# Interface mutations in an antibody Fv against a HicA family toxin

The starting design was an antibody Fv modelled against a HicA family toxin from a type II toxin-antitoxin system of Gammaproteobacteria. It sat across a target loop and a neighboring helix. All structures and binding effects described here were computed, and none should be taken as an experimental measurement.

Target sequence: MSANVKDVLQQLQGAGGSLRCDELRRLLETLGFEVRDGKKAGHKVVTHAGLPSFYSTSYTCGHGKNPEIKPAYVRNIRKMLEEREPELSQWLKGETS

Starting design: VH: QVQLQESGPGLVKPSETLSLTCTVSGFSVTSHDLHWVRQAPGKGLEWLGVIFQDGLYYYNTPFTSRLTISVDTSKNQFSLKLSSVTAADTAVYYCARYDSFTFDHWGQGTLVTVSS VL: EIVLTQSPDFQSVTPKEKVTITCRASQSVLKHLHWYQQKPDQSPKLLIKHASKLESGIPSRFSGSGSGTDFTLTINSLEAEDAATYYCQQTVKFPVTFGQGTKLEIK

Backbone model:
Amino acid sequence: MSANVKDVLQQLQGAGGSLRCDELRRLLETLGFEVRDGKKAGHKVVTHAGLPSFYSTSYTCGHGKNPEIKPAYVRNIRKMLEEREPELSQWLKGETS
Amino acid sequence: QVQLQESGPGLVKPSETLSLTCTVSGFSVTSHDLHWVRQAPGKGLEWLGVIFQDGLYYYNTPFTSRLTISVDTSKNQFSLKLSSVTAADTAVYYCARYDSFTFDHWGQGTLVTVSS
Amino acid sequence: EIVLTQSPDFQSVTPKEKVTITCRASQSVLKHLHWYQQKPDQSPKLLIKHASKLESGIPSRFSGSGSGTDFTLTINSLEAEDAATYYCQQTVKFPVTFGQGTKLEIK
């Protein structure tokens, strides 16, 4: 079984203020998201080519090597995942029937 | 039944804007993500971009400065404009619908030739 | 960008033979790999969706397999009408990409 959305949500809920940017990127990538640099320094753009009607969401990393993410961005990402969880879980299994 | 049909001029002069319309039936242009794909003569398939149900879009990198995809909900159509065309833009252009994680319906395609 | 590499580029085959076409992805596409048939002057026709699911109306001699990076399209007992170009497609990551195509001809 590939990644489980509920496991990622649990990790995000438990992270509080200590989640680092590489950790969030890796978690999102396990669910099929792509994380790219935006135009502003530290700005990250998150897309998903497989989810219908998904455009993007974004967050900002601080400066330095592997900085921490502000809790507000983690909450926004968690909310997006909760809203799309049923569809994302179907996509991860390889199709809907 | 779901149908998509491309229409537009078959001949466009270099440096001008290529403009195509996809007319859909059996569904609303606002109910699905809608894509454009092209195929140069004798070549493979090249994805151009998508317009999402909410009107946001994503374009393939080589086309970001020249491509516009838009929707006309009153006519149940979506369209493609490609500015500053050259002979390299000569291709058959297809519109397609995204549903159930696949491109489930395609138009028949329309050939656009860029020539002086 | 995910590159899809098909093999072979071209194959001349005898009717009734089994044909195998492969598609290799530069990174995992899970099962979101689809196969199309395209005849001259026609739009691509979906054959197999999600690696292995036969599209409605497609003859059962067509089948697909694979997951992740390595995928196969199989035509059991080739028929003359199967002469066409075949493409794989991934829908996991933008840009959506296609393999370079495999042209099948009948001897």
């Amino acid at each position: 079984m590939s990644a489980n959305v509920k496991d990622v949500l649990q990790q995000l809920q438990g992270a509080g203020g200590s989640l680092r940017c590489d950790e969030l990127r890796r978690l999102l990538e396990t669910l099929g998201f792509e994380v790219r640099d935006g135009k502003k320094a530290g700005h990250k753009v998150v897309t998903h080519a497989g989810l219908p009607s998904f455009y993007s969401t974004s967050y900002t990393c601080g400066h330095g090597k592997n900085p921490e993410i502000k809790p507000a961005y983690v909450r926004n990402i968690r909310k997006m995942l909760e809203e799309r969880e049923p569809e994302l879980s179907q996509w991860l299994k390889g199709e809907t029937s | 039944q779901v149908q998509l049909q491309e229409s537009g001029p078959g001949l466009v002069k270099p440096s001008e804007t290529l403009s195509l319309t996809c007319t859909v039936s059996g569904f609303s242009v606002t109910s699905h993500d809608l894509h454009w794909v092209r195929q140069a003569p004798g070549k493979g398939l090249e994805w151009l971009g998508v317009i999402f149900q909410d009107g946001l879009y994503y374009y393939n990198t080589p086309f970001t400065s020249r491509l516009t995809i838009s929707v006309d909900t009153s006519k149940n159509q979506f369209s493609l404009k490609l500015s500053s065309v050259t002979a390299a833009d000569t291709a058959v252009y297809y519109c397609a619908r995204y549903d159930s994680f696949t491109f489930d319906h395609w138009g028949q395609g329309t050939l656009v030739t860029v020539s002086s | 960008e995910i590159v899809l590499t098909q093999s072979p580029d071209f194959q001349s085959v005898t009717p009734k033979e089994k044909v195998t076409i492969t598609c290799r992805a530069s990174q995992s596409v899970l099962k979101h790999l689809h196969w199309y048939q395209q005849k001259p002057d026609q739009s691509p026709k979906l054959l197999i969706k999600h690696a292995s699911k036969l599209e409605s109306g497609i003859p059962s001699r067509f089948s697909g397999s694979g997951s992740g990076t390595d995928f196969t399209l199989t035509i059991n007992s080739l028929e003359a009408e199967d002469a066409a170009t075949y493409y794989c497609q991934q829908t996991v990551k933008f840009p959506v990409t296609f393999g370079q195509g495999t042209k099948l001809e009948i001897k």

Residues were numbered sequentially along each chain, without an antibody numbering scheme. At the center of the interface, heavy-chain Y98 and F101 met target P52, and F101 also reached target W91 on the helix. Light-chain L30, H32 and V92 gathered around that tryptophan, while light-chain F94 rested on target A49. Heavy-chain D33 and CDR-H2 followed the target loop from P52 to Y55, and heavy-chain Y58 reached target R36 on a strand.

Each step mutated the running best, initially the starting design, and was compared with it.

## Around target P52 and W91

Step 1 made heavy-chain F101G, removing a CDR-H3 ring that lay against target P52, E87, W91, E95 and T96. The variant's predicted engagement with the target faded sharply, and it was set aside. It could not be placed reliably, but glycine probably left empty the space that the ring had filled between loop and helix.

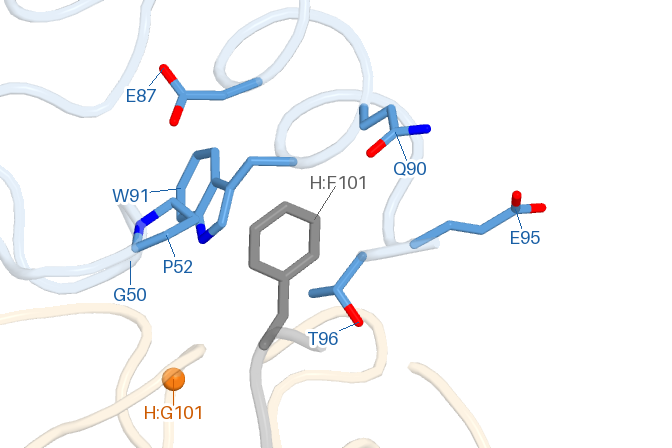
Heavy-chain F101G, with the old side chain in gray, the new residue in orange and target residues, including P52, E87 and W91, in blue. These views use one predicted model apiece and draw its polar contacts as dashes; the text counts only contacts that most of the models share.

Step 2 combined heavy-chain F52Y, at a ring touching target F54 and Y55, with heavy-chain F101L, at the ring spanning target P52 and W91. Modelled binding was far down against the running best, and the pair was dropped. No dependable pose emerged. Leucine may have been a poor substitute for a flat aromatic surface, although the added hydroxyl at position 52 could also have contributed.

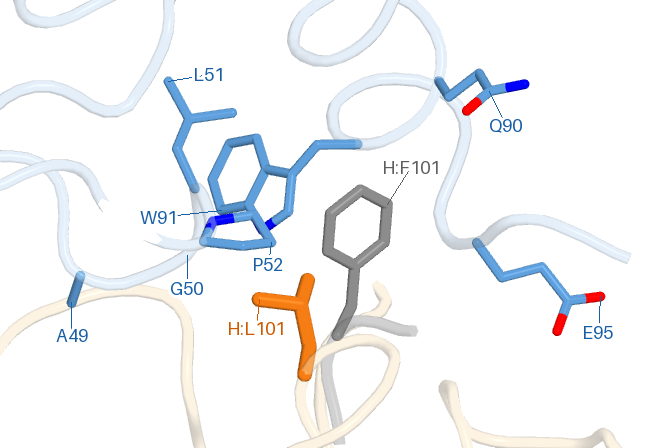
Heavy-chain F101L near target P52, Q90 and W91, with the variant laid onto the earlier design's pose.

Step 3 introduced light-chain L30M and V92L, at two residues that rested on target W91. Predicted affinity turned out much lower, and neither was kept. The binding geometry was uncertain. Both replacements were hydrophobic but longer, which suggested a close fit around the tryptophan, though their effects could not be separated.

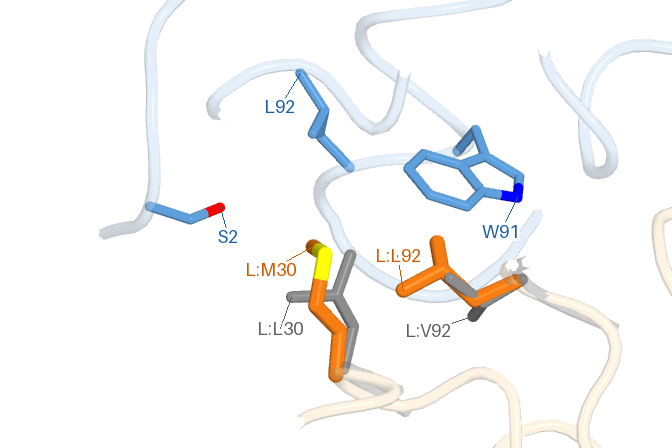
Light-chain L30M and V92L near target W91 and L92, with the variant laid onto the earlier design's pose.

## Along the target loop from G50 to Y55

Step 4 paired heavy-chain Q53P and Y58L in CDR-H2. The glutamine had touched target S53, and the tyrosine had lain against target R36 and hydrogen-bonded to it. Engagement was predicted to intensify, and the variant became the running best. Proline kept the S53 contact, whereas leucine only grazed R36. Proline may have stiffened CDR-H2, or leucine may have eased crowding, but neither mutation was tested alone.

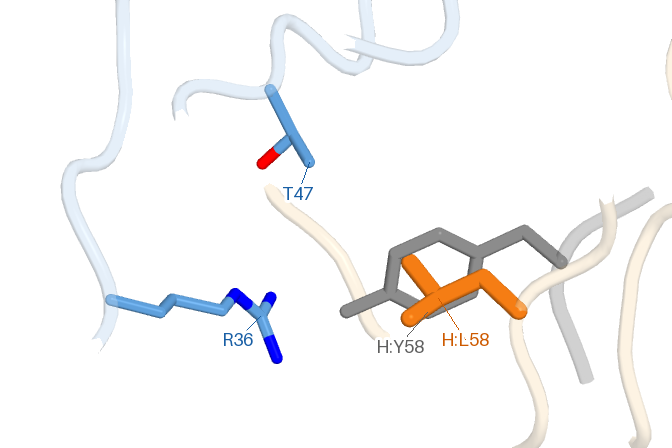
Heavy-chain Y58L beside target R36 and T47.

Step 5 made heavy-chain S31D and D33Q in CDR-H1. The serine had brushed target S53, while the aspartate had contacted target P52 and hydrogen-bonded to the backbone and side chain of S53. Computed binding was down against the running best, so both were discarded.

Heavy-chain D31 skimmed target Y55, and Q33 bonded to the backbone of target L51. Hydrogen bonds to target S56 and E34 appeared elsewhere, but heavy-chain P53 and L56 lost their packing on target S53 and Y55, respectively. The longer glutamine or the new charge at position 31 may have displaced the binder along the loop.

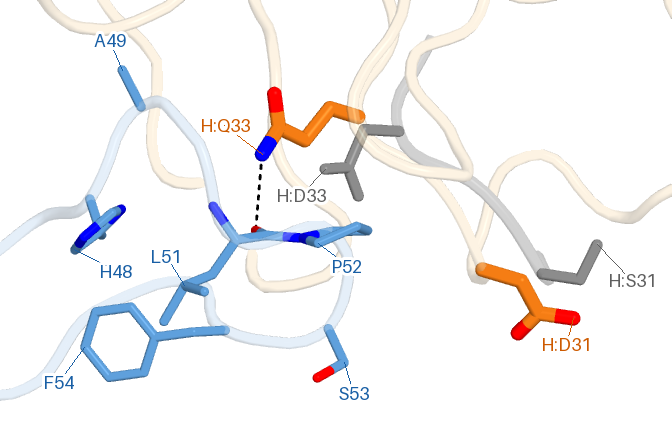
Heavy-chain S31D and D33Q beside target L51, P52, S53 and F54.

Step 6 tested heavy-chain Y98S. The tyrosine had covered target G50 and P52 and hydrogen-bonded to the G50 backbone. Affinity came out far lower in the prediction, and the tyrosine stayed. The variant had no trustworthy pose, but serine was presumably too short to supply either the ring's surface or a hydroxyl within reach of that backbone.

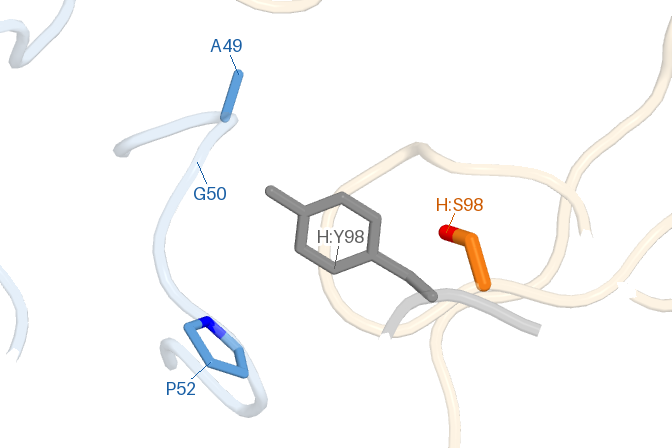
Heavy-chain Y98S beside target A49, G50 and P52.

Step 7 made heavy-chain D33N, exchanging the aspartate that contacted target P52 and S53 for its neutral amide. Modelled engagement strengthened, and the mutation was carried forward.

The asparagine made only glancing contact with target L51, P52, F54 and Y55. Heavy-chain P53 moved from target S53 to Y55, which heavy-chain L56 released. Heavy-chain D54 gained a hydrogen bond to target S56, and light-chain K93 met target E34. Removing a charge without adding length probably made this position less costly to bury and let its neighbors settle.

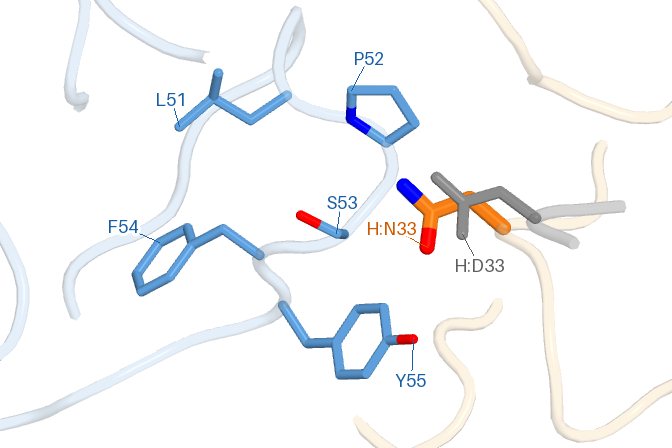
Heavy-chain D33N beside the target loop from L51 to Y55.

## CDR-H2 and the target strands

Step 8 introduced heavy-chain L58Q, where the leucine now packed against target R36. Predicted binding was about flat against the running best, which kept its leucine. Glutamine hydrogen-bonded to R36, and heavy-chain S31 and N33 gained hydrogen bonds to the target loop. However, heavy-chain F52 lost its packing on target Y55, as did light-chain K93 on target E34. The polar gains appeared to balance these losses.

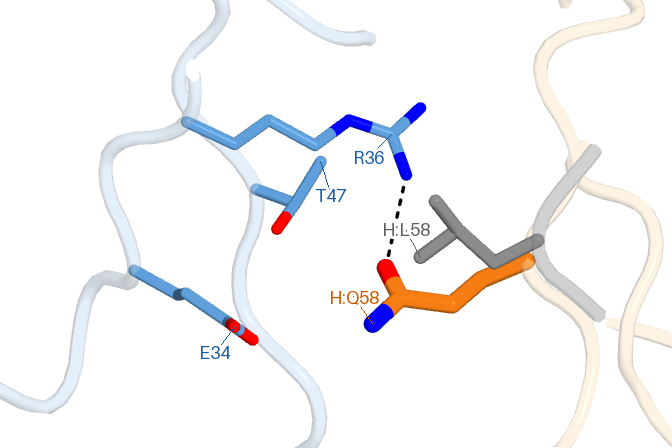
Heavy-chain L58Q beside target E34, R36 and T47.

Step 9 replaced the same leucine against target R36 with a ring, through heavy-chain L58F. Computed affinity turned out lower, and the mutation was dropped. Phenylalanine reached both target R36 and T47, but hydrogen bonds were lost from heavy-chain D54 to target S56 and from the light-chain F94 backbone to target E34. The bulky ring may have pushed those partners apart.

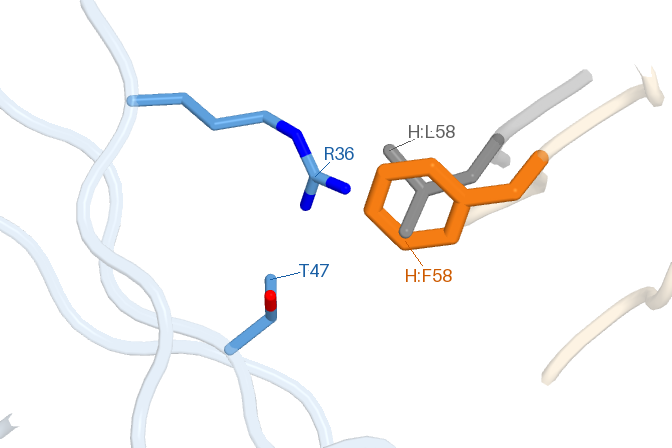
Heavy-chain L58F beside target R36 and T47.

Step 10 made heavy-chain L58I, changing the branching of the side chain on target R36. Engagement was expected to intensify, and this variant became the running best. Isoleucine contacted target R36 and T47, as phenylalanine had, without the losses elsewhere. Its compact, beta-branched shape likely fitted the strand surface without crowding it.

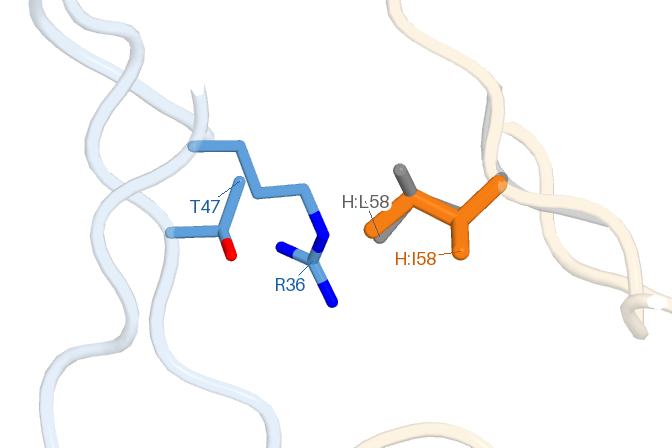
Heavy-chain L58I beside target R36 and T47.

Step 11 tested heavy-chain L56S, at a leucine that now rested on target V45. Modelled binding was down against the running best, and the leucine was retained. Serine lay against target Y55 instead. Other heavy-chain contacts formed with target S53 and F54, but those of heavy-chain P53 with target Y55, D54 with target S56 and I58 with target T47 disappeared. The hydrophobic contact with V45 had probably held CDR-H2 in register.

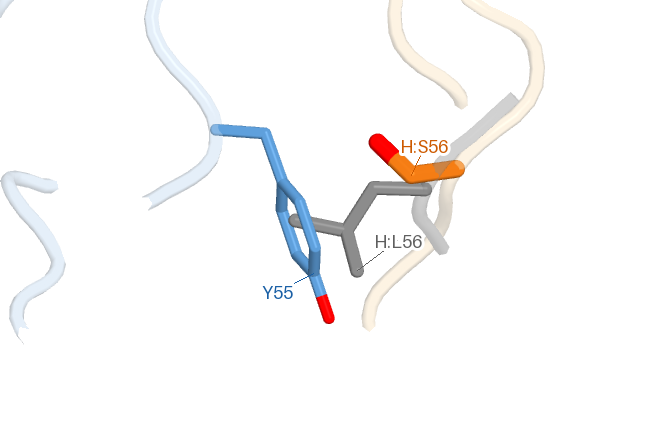
Heavy-chain L56S beside target Y55, with the old binder laid onto the new pose.

## The rim and center of the interface

Step 12 combined heavy-chain D54Y with light-chain K31T. The aspartate had hydrogen-bonded to target S56, and the lysine had touched target G94. Predicted affinity was lower, and neither mutation was kept. The Fv adopted a different pose, in which the tyrosine met target Q11, L19 and L27 and hydrogen-bonded to E23, while the threonine had no consistent partner. Losing either original contact could have loosened the earlier arrangement, but the change of pose obscured the cause.

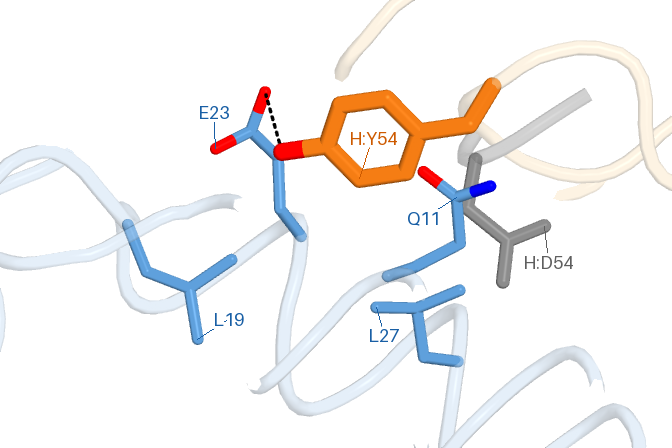
Heavy-chain D54Y near target Q11, L19, E23 and L27, with the old binder laid onto the new pose.

Step 13 made heavy-chain F101S, at the ring now seated against target P52, E87, Q90 and W91. Computed engagement faded greatly, and the phenylalanine stayed. Serine hydrogen-bonded to the target G50 backbone, while heavy-chain Y98 switched its bond to the target A49 backbone and lost its packing on G50 and P52. As with glycine, the likely cause was the missing aromatic surface, which a new hydrogen bond did not replace.

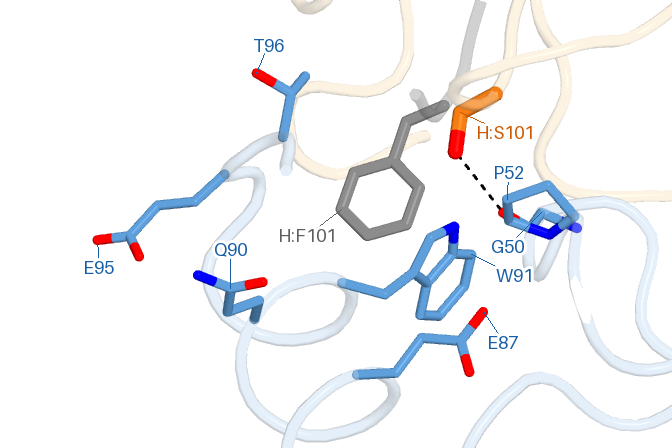
Heavy-chain F101S among target G50, P52, E87, Q90 and W91.

Step 14 paired heavy-chain P53L with light-chain V92W, at residues that contacted target Y55 and W91, respectively. Predicted binding was far down against the running best, and the pair was rejected. The complex could not be modelled with confidence. Tryptophan may have been too large for the space beside target W91, and losing proline may have relaxed CDR-H2, but neither effect was isolated.

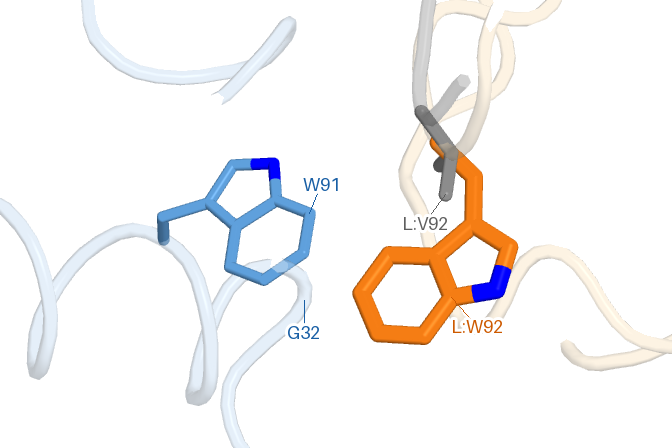
Light-chain V92W near target G32 and W91.

Step 15 introduced heavy-chain S100G, at a serine that only brushed target P52. Modelled affinity turned out much lower, so the serine remained. Glycine lightly touched target G50, L51 and P52, and light-chain F94 gained packing on target E34. Heavy-chain Y98 again left target G50 and P52 for the A49 backbone. The serine had probably supported the shape of CDR-H3, which the more flexible glycine did not maintain.

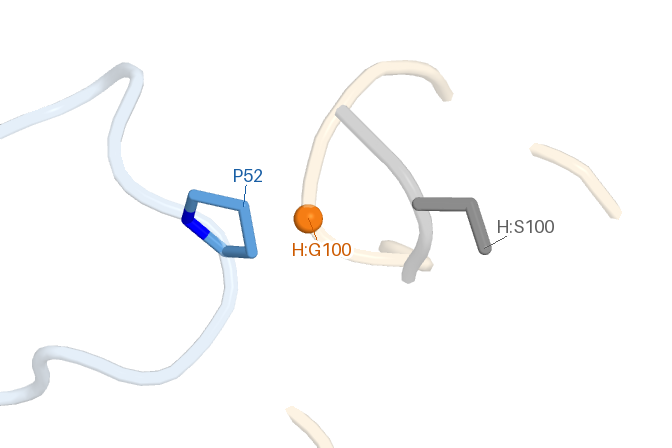
Heavy-chain S100G beside target P52, with the old binder laid onto the new pose.

Step 16 made heavy-chain P53W, at the proline lying on target Y55. Engagement was predicted to fade sharply, and the proline was kept. Tryptophan contacted target F54 and Y55, and heavy-chain F52 gained a contact with target T47, so the contacts did not explain the decline. Lost backbone restraint or excess bulk may have been responsible.

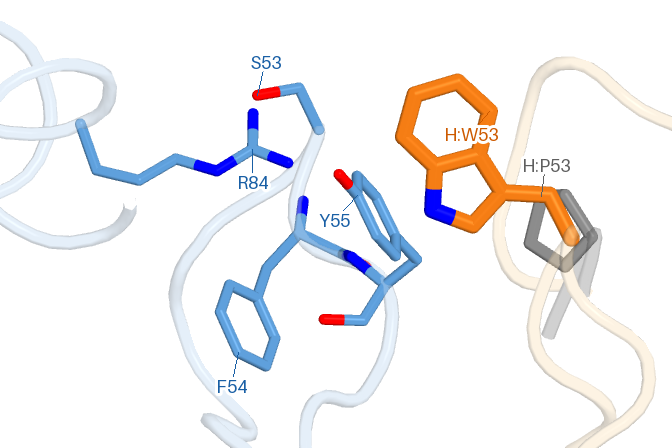
Heavy-chain P53W near target S53, F54, Y55 and R84.

## The whole interface

The best design overall came from step 10 and carried heavy-chain D33N, Q53P and Y58I, with the light chain unchanged. It ranked far above the start in predicted binding, and its interface was modelled with confidence.

Final design: VH: QVQLQESGPGLVKPSETLSLTCTVSGFSVTSHNLHWVRQAPGKGLEWLGVIFPDGLYIYNTPFTSRLTISVDTSKNQFSLKLSSVTAADTAVYYCARYDSFTFDHWGQGTLVTVSS VL: EIVLTQSPDFQSVTPKEKVTITCRASQSVLKHLHWYQQKPDQSPKLLIKHASKLESGIPSRFSGSGSGTDFTLTINSLEAEDAATYYCQQTVKFPVTFGQGTKLEIK

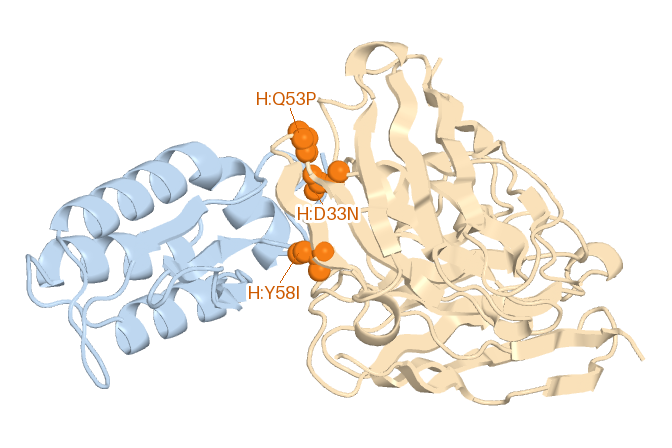
The final complex, with the target in pale blue, the binder in pale orange and the side chains that differ from the start as orange spheres.

The predictions favored an aromatic center, with heavy-chain Y98 on target G50 and P52 and heavy-chain F101 between target P52 and W91. Serine was preferred to glycine at heavy-chain position 100. Light-chain L30 and V92 flanked target W91 with modest aliphatic side chains, and light-chain H32, which was never varied, hydrogen-bonded to it.

Along the target loop and strands, the favored heavy-chain residues were a short neutral amide at 33, proline at 53, leucine at 56 against target V45, and isoleucine at 58 against target R36 and T47. Heavy-chain D54 supplied a hydrogen bond to target S56, although it was never varied alone.

The predictions argued against small residues at heavy-chain 98 and 101, serine at 56, and bulky rings at 53 and 58. Larger side chains beside target W91 were also disfavored, on the weaker evidence of paired mutations. Added contacts did not improve predicted binding when they displaced existing packing at the center or came with too much bulk.